# A minibinder on the exposed strands of a CarD family regulator

The binder covered a surface of exposed β-strands and a neighbouring short helix on a CarD family transcriptional regulator from Pseudomonadota. Two binder strands paired with target strands, while its helices lay against nearby side chains. All structures and outcomes described here were computed predictions for this interface, not measurements.

Target sequence: MSHEILFSIGDTVVYPTRGVGCVKDIETQDISGHILQVYVIQFDHDQLTIRLPLTRALSSGLRKLSAPDVFHKTLEVLKAPPQVRKIMWSKRAQEFEAKINSGNPLSIAEVLRDLYKIQPNQEQSYSERQIFQSALVRLAREKALVENTTISQATQDIECSLSSKLS

Starting binder, the initial lead: QVVLSDEEEASLQEMYKELDKLAPDISPEARREAKRNLREFMRELKENNGGKLRFKIDDPEIAALVARVLENSPAFAYRDAANQ

The predicted pose of the binder on its target:
């Protein structure tokens, strides 16, 4: 089967370890007659560009924006009771970071669910807040694009869903 | 000479790991030559601000190996041309 270009220049895509980006170009590189084609993906929020071989696009987890129904399901996750695990923080943080880096909106929602409203008398650390903010930014950016709204509104909607489980 | 950023250097180190996976039995000399060409490719790509690059490698076996490494590597990072 001939090689297929799965994404087009101008496409909004999600790269699991970086979040939402844009395909700026499809480049051809010639290494002594060996042809390498790459997607050039730019992430405006951190001014980074990556080059991703076309042959690695699917295995890297590169994808288009989620369908809107995915974000309806994230609301259910955000409202569910947190999953408590009695393990060392360093191990728990690794699990959270892996979920964020998966790029899966449902997994990212689980991170938010499990870290939300750590009580003041259980103030855990700066690192818990950093992980929470990373997950929130990642989910809100995609949600805003999927639902054609602002990042501020998407963030508010996520926070409202998290707080509603306290009633 | 063009200096690679931390992100670009990290990408290069991932390429070196891929090289070792793809060709664990190559001679130390071939490994050094492949690594040198991978680094030079990254420098030329950055110097030319991306776009189409015609990169020449004299030894055909090294050329094939470098191409395989690049094709099988994770994404390699690149900061915009205004980098310092």
């Amino acid at each position: 089967m001939s090689h297929e270009i799965l994404f087009s220049i101008g496409d909004t895509v999600v790269y699991p370890t970086r979040g939402v980006g844009c395909v700026k170009d499809i480049e051809t590189q010639d290494i002594s007659g060996h042809i390498l084609q790459v997607y050039v993906i730019q992430f405006d929020h951190d001014q980074l560009t990556i080059r991703l071989p076309l042959t690695r696009a699917l295995s890297s987890g590169l994808r288009k924006l989620s369908a809107p129904d995915v974000f309806h399901k994230t609301l259910e996750v955000l409202k569910a009771p947190p999953q408590v695990r009695k393990i060392m923080w360093s191990k728990r943080a690794q699990e959270f970071e892996a979920k964020i880096n998966s790029g899966n909106p449902l997994s990212i929602a689980e991170v938010l669910r499990d870290l939300y409203k750590i009580q003041p008398n259980q103030e855990q650390s700066y690192s818990e807040r950093q992980i929470f903010q990373s997950a929130l930014v990642r989910l809100a950016r995609e949600k805003a694009l999927v639902e054609n709204t602002t990042i501020s509104q998407a963030t508010q909607d996520i926070e409202c869903s998290l707080s509603s489980k306290l009633s | 000479q063009v200096v690679l950023s931390d992100e670009e250097e990290a990408s290069l180190q991932e390429m070196y790991k891929e090289l070792d996976k793809l060709a664990p039995d190559i001679s130390p000399e071939a490994r050094r030559e492949a690594k040198r060409n991978l680094r030079e490719f990254m420098r030329e790509l950055k110097e030319n601000n991306g776009g189409k690059l015609r990169f020449k490698i004299d030894d055909p076996e090294i050329a094939a190996l470098v191409a395989r490494v690049l094709e099988n590597s994770p994404a390699f990072a690149y900061r915009d041309a205004a980098n310092q």

Each design was made by mutating the current lead and was compared with it.

## Helix 3 and the helix 2 contact

The first design was p.Leu70Tyr/p.Phe76Lys. Leu70, in helix 3, had packed on target Ile31 and Leu36, and Phe76, in strand 2, had lain against target Arg51 and paired with its backbone. Predicted binding was essentially unchanged, so the lead stayed. Tyr70 hydrogen-bonded to target Gln29 and packed on Leu36 and Val38, while Lys76 lost the pairing and met target Leu48 and Ile50. Gains and losses may have cancelled.

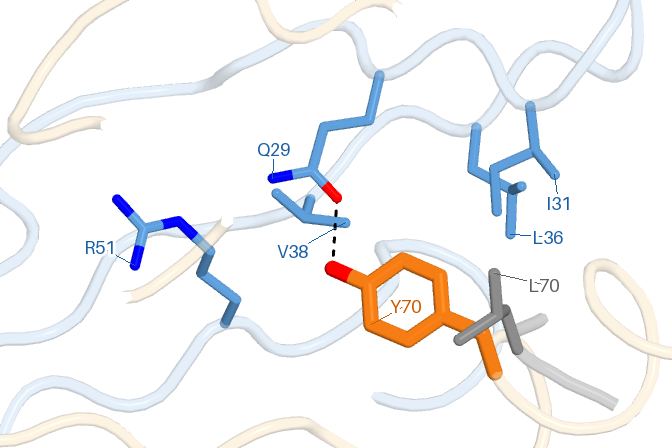
Close-up of p.Leu70Tyr near target Gln29, Ile31, Leu36 and Val38, with the old side chain gray, the new one orange and target residues blue. In every panel, a dashed line is a polar contact in that particular model; the description keeps to bonds found in a majority of the models.

In p.Glu71Tyr, the residue replaced had packed on target Leu36 and Thr55 and hydrogen-bonded to Thr55 through its backbone. The mutation was predicted to be strongly deleterious. No reliable binding pose emerged, perhaps because a rigid ring could not fit where the flexible glutamate had lain.

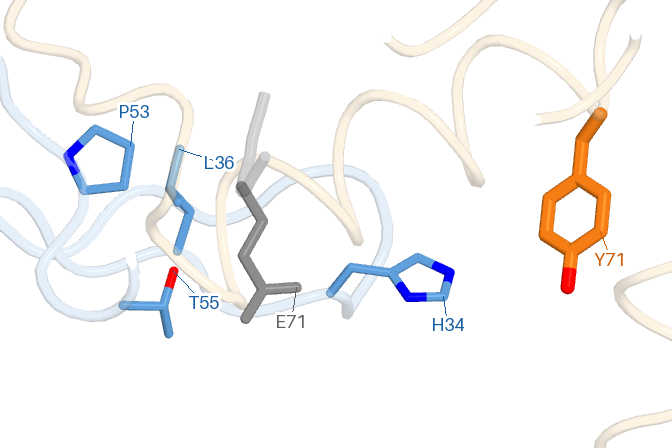
p.Glu71Tyr overlaid on the lead's pose, beside target His34, Leu36, Pro53 and Thr55.

The design p.Phe41Glu/p.Tyr78Phe altered helix 2, where Phe41 had rested on target Gln29 and Ile31, and strand 2, where Tyr78 had packed on target Thr49 and Arg51. The result was a large predicted loss. Phe78 kept the tyrosine's contacts, but Glu41 held none consistently, and strand 1 lost its pairing with target Asp30. A charge beside the nonpolar Ile31 was the likelier cause, though neither mutation was tested alone.

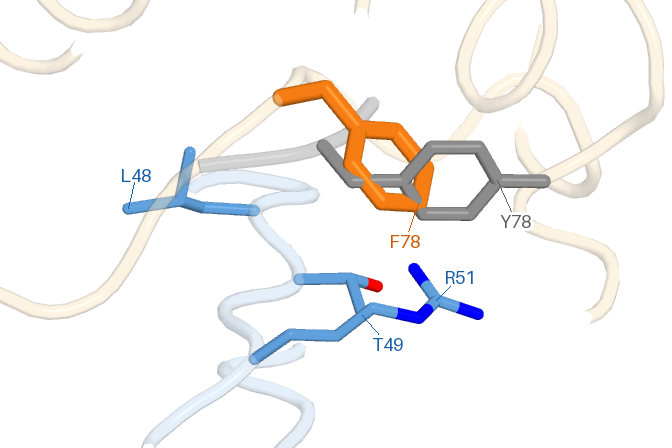
p.Tyr78Phe with target Leu48, Thr49 and Arg51.

## The two pairing strands

In and just after strand 1, p.Phe55Leu/p.Lys56Tyr replaced a residue paired with the backbone of target Asp30 and Ser32, and another that only grazed Ser32. Predicted affinity was lower. The pairing survived and Tyr56 remained peripheral, so the contacts did not explain the loss. Phe55 may have helped support the binder's own fold.

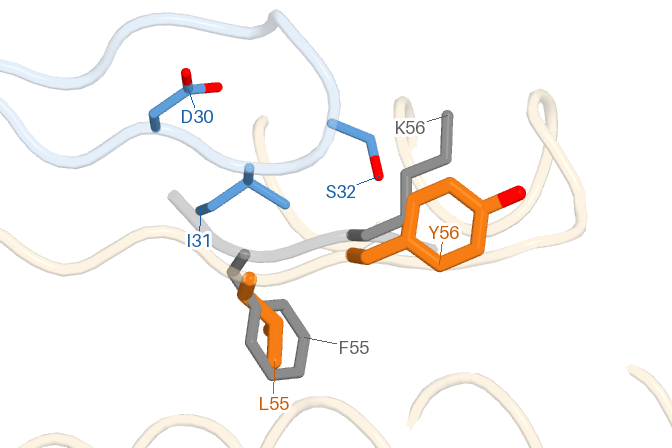
p.Phe55Leu/p.Lys56Tyr alongside target Asp30, Ile31 and Ser32.

On strand 2, p.Ala77Val enlarged a side chain that had only brushed target Leu48, Thr49 and Ile50. It was predicted to be neutral and was not kept. Valine packed on Leu48, but this small nonpolar contact apparently added little.

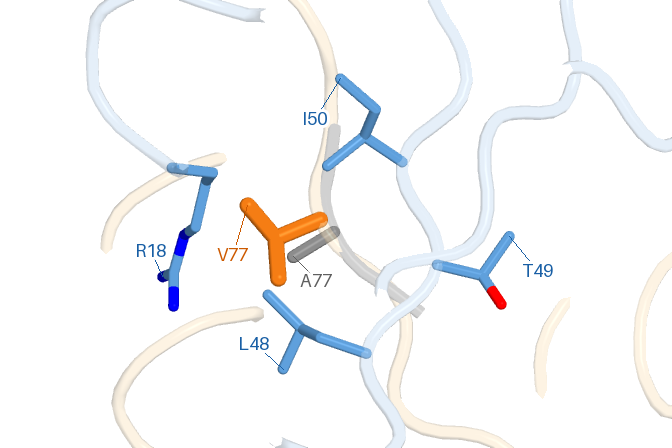
p.Ala77Val among target Arg18, Leu48, Thr49 and Ile50.

## Around target Ile31, Leu36 and Arg56

The design p.Glu71Leu/p.Arg79Ile removed the glutamate lying on target Leu36 and Thr55, along with a strand 2 arginine in faint contact with target Asp46, Gln47 and Leu48. Predicted binding was sharply reduced, and the complex could not be modelled with confidence. Together with the tyrosine result, this suggested that position 71 needed more than hydrophobic bulk, although Ile79 may have contributed.

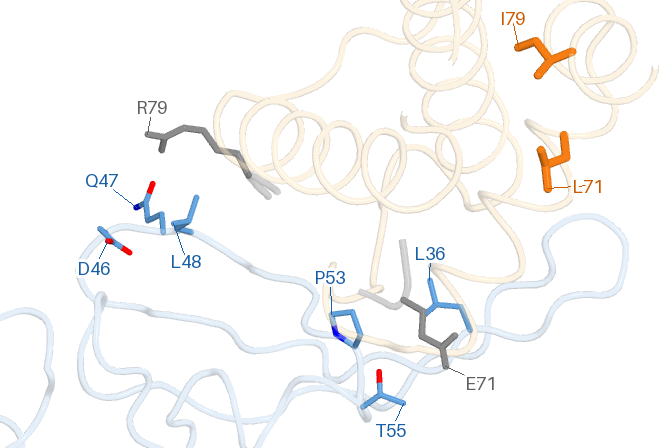
p.Glu71Leu/p.Arg79Ile superposed on the lead's pose, near target Leu36, Thr55, Asp46 and Leu48.

With p.Phe41Lys, a positive charge replaced the ring covering target Gln29 and Ile31. Predicted affinity was far lower, and the binder found no dependable pose. Both charges had now fared badly here, plausibly because either is costly to bury against isoleucine.

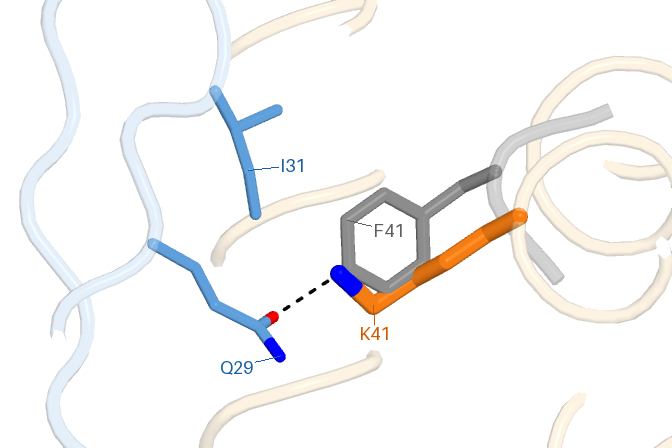
p.Phe41Lys beside target Gln29 and Ile31.

Next, p.Leu70Phe/p.Ser73Asp changed the leucine on target Ile31 and Leu36 and a loop serine at the fringe of target Pro53 and Arg56. The pair was predicted to be highly deleterious. Phe70 kept the packing and added target Val38, but Asp73 had no stable partner, and binder Phe41 and Leu53 lost contacts with target Gln29. The ring may have crowded that region without offering tyrosine's hydrogen bond, or aspartate may have disturbed the loop.

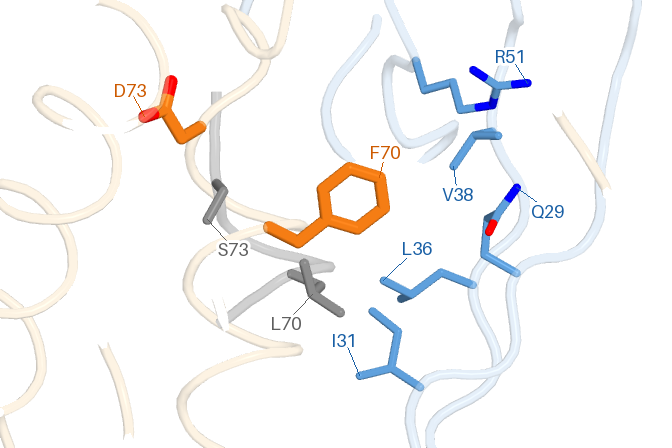
p.Leu70Phe, from p.Leu70Phe/p.Ser73Asp, with target Gln29, Ile31, Leu36 and Val38.

The mutation p.Phe41His put a smaller, polar ring in place of the phenyl group on target Gln29 and Ile31. Predicted binding was about the same, leaving the lead in place. His41 hydrogen-bonded to Gln29, while the backbones of binder Gly51 and Leu53 let go of it. A largely uncharged ring seemed acceptable where glutamate and lysine had not been.

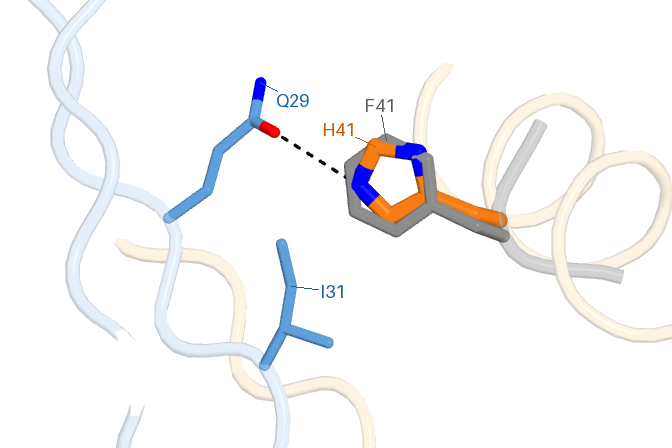
p.Phe41His next to target Gln29 and Ile31.

## The loop after helix 3 and strand 2

In p.Ser73Glu/p.Pro74Glu, both original loop residues had been marginally in touch with target Arg56, and Ser73 with Pro53 too. The design was predicted to be neutral and was set aside. Glu73 stayed peripheral, while Glu74 hydrogen-bonded to target Tyr15 and packed on Ser60. Such contacts may have been too exposed to matter. Negative charge at 73 was evidently tolerable in this setting.

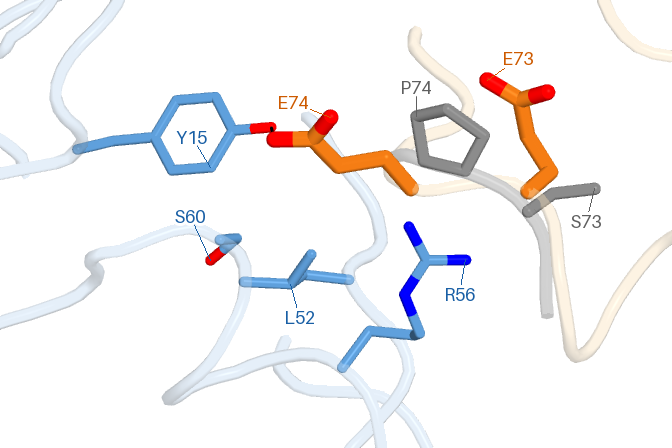
p.Ser73Glu/p.Pro74Glu near target Tyr15, Leu52, Arg56 and Ser60.

The design p.Ser73Gly/p.Tyr78Gln removed the same serine side chain and replaced the ring lying across target Thr49 and Arg51. Predicted affinity was higher, and this became the current lead. Gln78 retained the backbone pairing with Thr49 and hydrogen-bonded to Arg51, while Gly73 only skimmed target Arg56. An amide is a good partner for arginine, and glycine may have eased the turn, but their contributions were not separated.

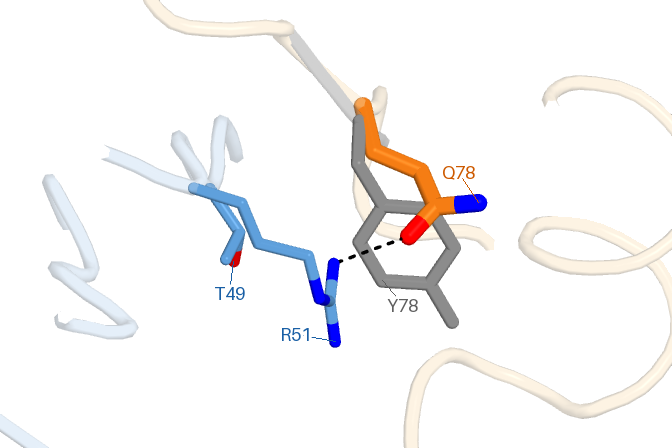
p.Tyr78Gln with target Thr49 and Arg51.

On this new background, p.Ala75Gly deleted a loop methyl group that had packed on target Ile50 and Leu52. There was no clear predicted gain or loss, and alanine was retained. Gly75 made only glancing contacts, but binder Ala77 now packed on target Leu48, possibly compensating.

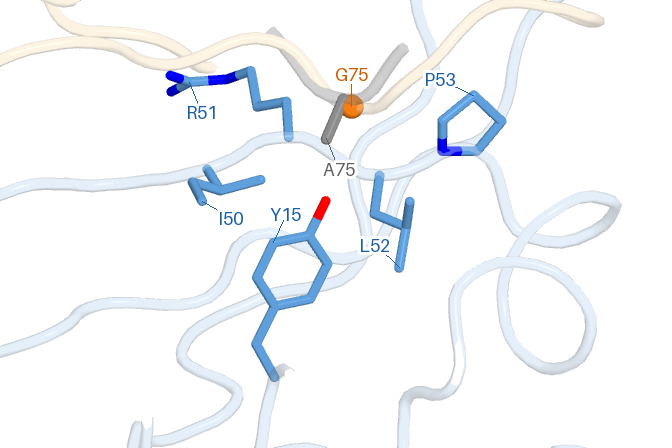
p.Ala75Gly amid target Tyr15, Ile50, Arg51, Leu52 and Pro53.

In p.Ala67Pro/p.Phe76Ala, helix 3 residue Ala67 had touched target His34, and Phe76 had packed on target Leu36 and Arg51. Predicted binding was greatly reduced, with no trustworthy pose. Proline could have distorted the helix, and alanine could have left a gap over Arg51. Either might have sufficed.

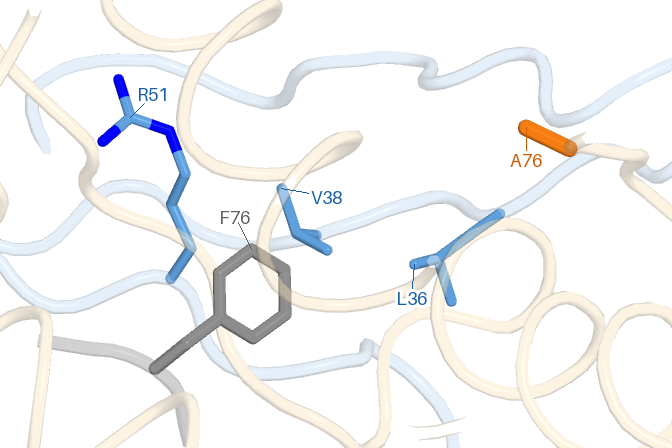
p.Phe76Ala placed on the lead's pose, with target Leu36, Val38 and Arg51.

The mutation p.Phe76Tyr added a hydroxyl to that same ring on target Leu36 and Arg51. It was predicted to be beneficial and was carried forward as the current lead. Tyr76 kept the packing and backbone pairing with Arg51 and hydrogen-bonded to target Gln29, which lost its bonds to the backbones of binder Gly51 and Leu53. Binder Asn72 also gained a hydrogen bond to target Thr55. The hydroxyl probably helped by linking both target strands through one residue.

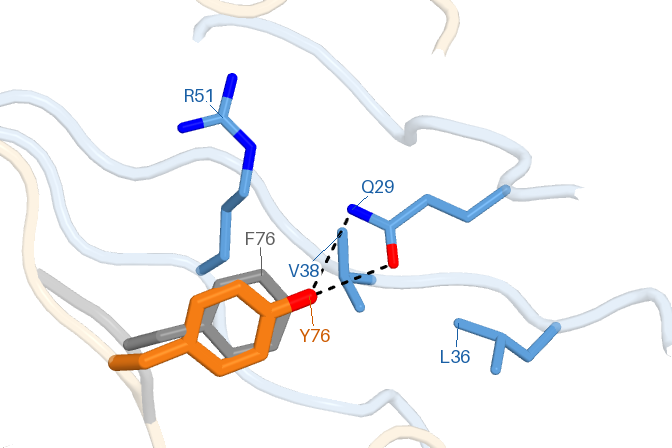
p.Phe76Tyr with target Gln29, Leu36, Val38 and Arg51.

## The loops following the strands

The design p.Ile57Val/p.Asp80Asn trimmed a residue whose backbone bonded to target Ser32 and neutralized an aspartate that hydrogen-bonded to target Gln42 and Thr49 and to the backbone from Gln47 to Thr49. Predicted binding was unchanged, as was the lead. Val57 kept its bond, which needed no particular side chain. Asn80 lost the bonds to Gln42 and Leu48 but preserved the rest, which was apparently enough.

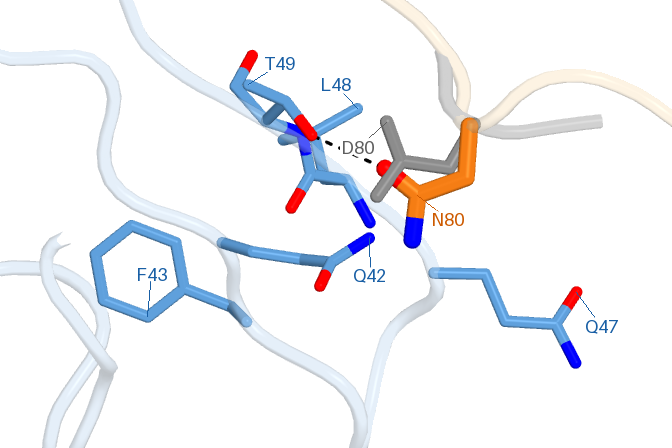
p.Asp80Asn, from the double mutant, with target Gln42, Gln47, Leu48 and Thr49.

Alone, p.Asp80Asn altered the same network around target Gln42 and Thr49. It was predicted to be neutral and was not adopted. Asparagine packed against Gln42 and still bonded to Gln47 and Thr49, suggesting that the charge was dispensable.

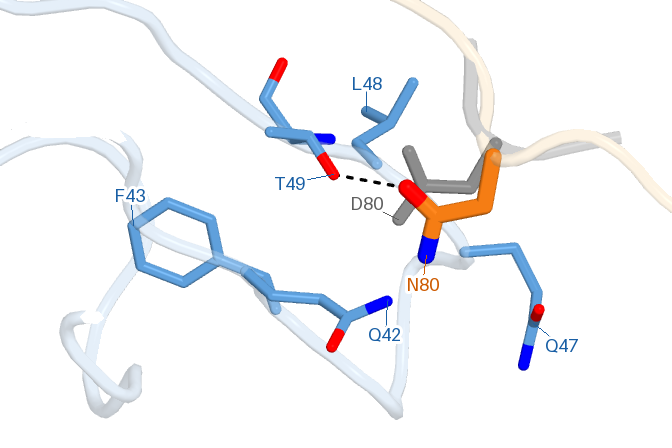
p.Asp80Asn alone, with target Gln42, Phe43, Gln47, Leu48 and Thr49.

## What the target favors

The best design overall was p.Ser73Gly/p.Phe76Tyr/p.Tyr78Gln, with a confidently modelled interface and a large predicted gain over the start.

Final binder: QVVLSDEEEASLQEMYKELDKLAPDISPEARREAKRNLREFMRELKENNGGKLRFKIDDPEIAALVARVLENGPAYAQRDAANQ

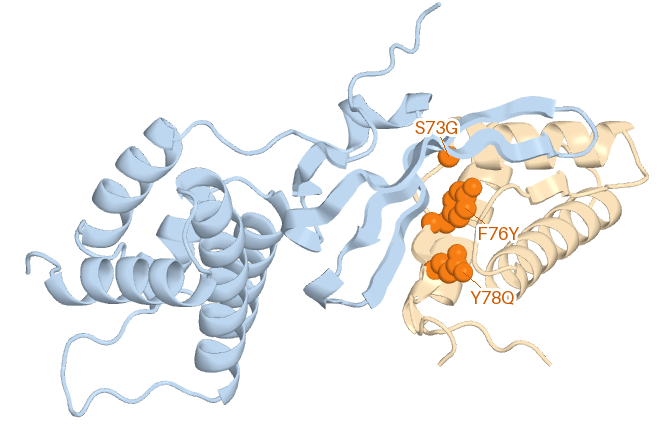
The final complex, with the target pale blue, the binder pale orange and side chains differing from the start as orange spheres.

The predictions favored backbone pairing on two edges: binder residues 53 and 55 with target Asp30 and Ser32, and residues 76, 78 and 80 with target Arg51, Thr49 and Gln47. On that frame, they favored tyrosine at binder position 76, covering target Arg51 while reaching Gln29, and glutamine at 78 together with glycine at 73. Near target Ile31 and Leu36, they supported an uncharged ring at binder position 41, leucine at 70 and glutamate at 71. Position 80 accepted aspartate or asparagine, and extra contacts from 74 or 77 brought no clear predicted benefit.

Changes to avoid were charge at binder position 41 and bulky hydrophobic replacements at 71. The pairs p.Phe55Leu/p.Lys56Tyr, p.Leu70Phe/p.Ser73Asp and p.Ala67Pro/p.Phe76Ala were also predicted to be deleterious, though the responsible member of each remained uncertain.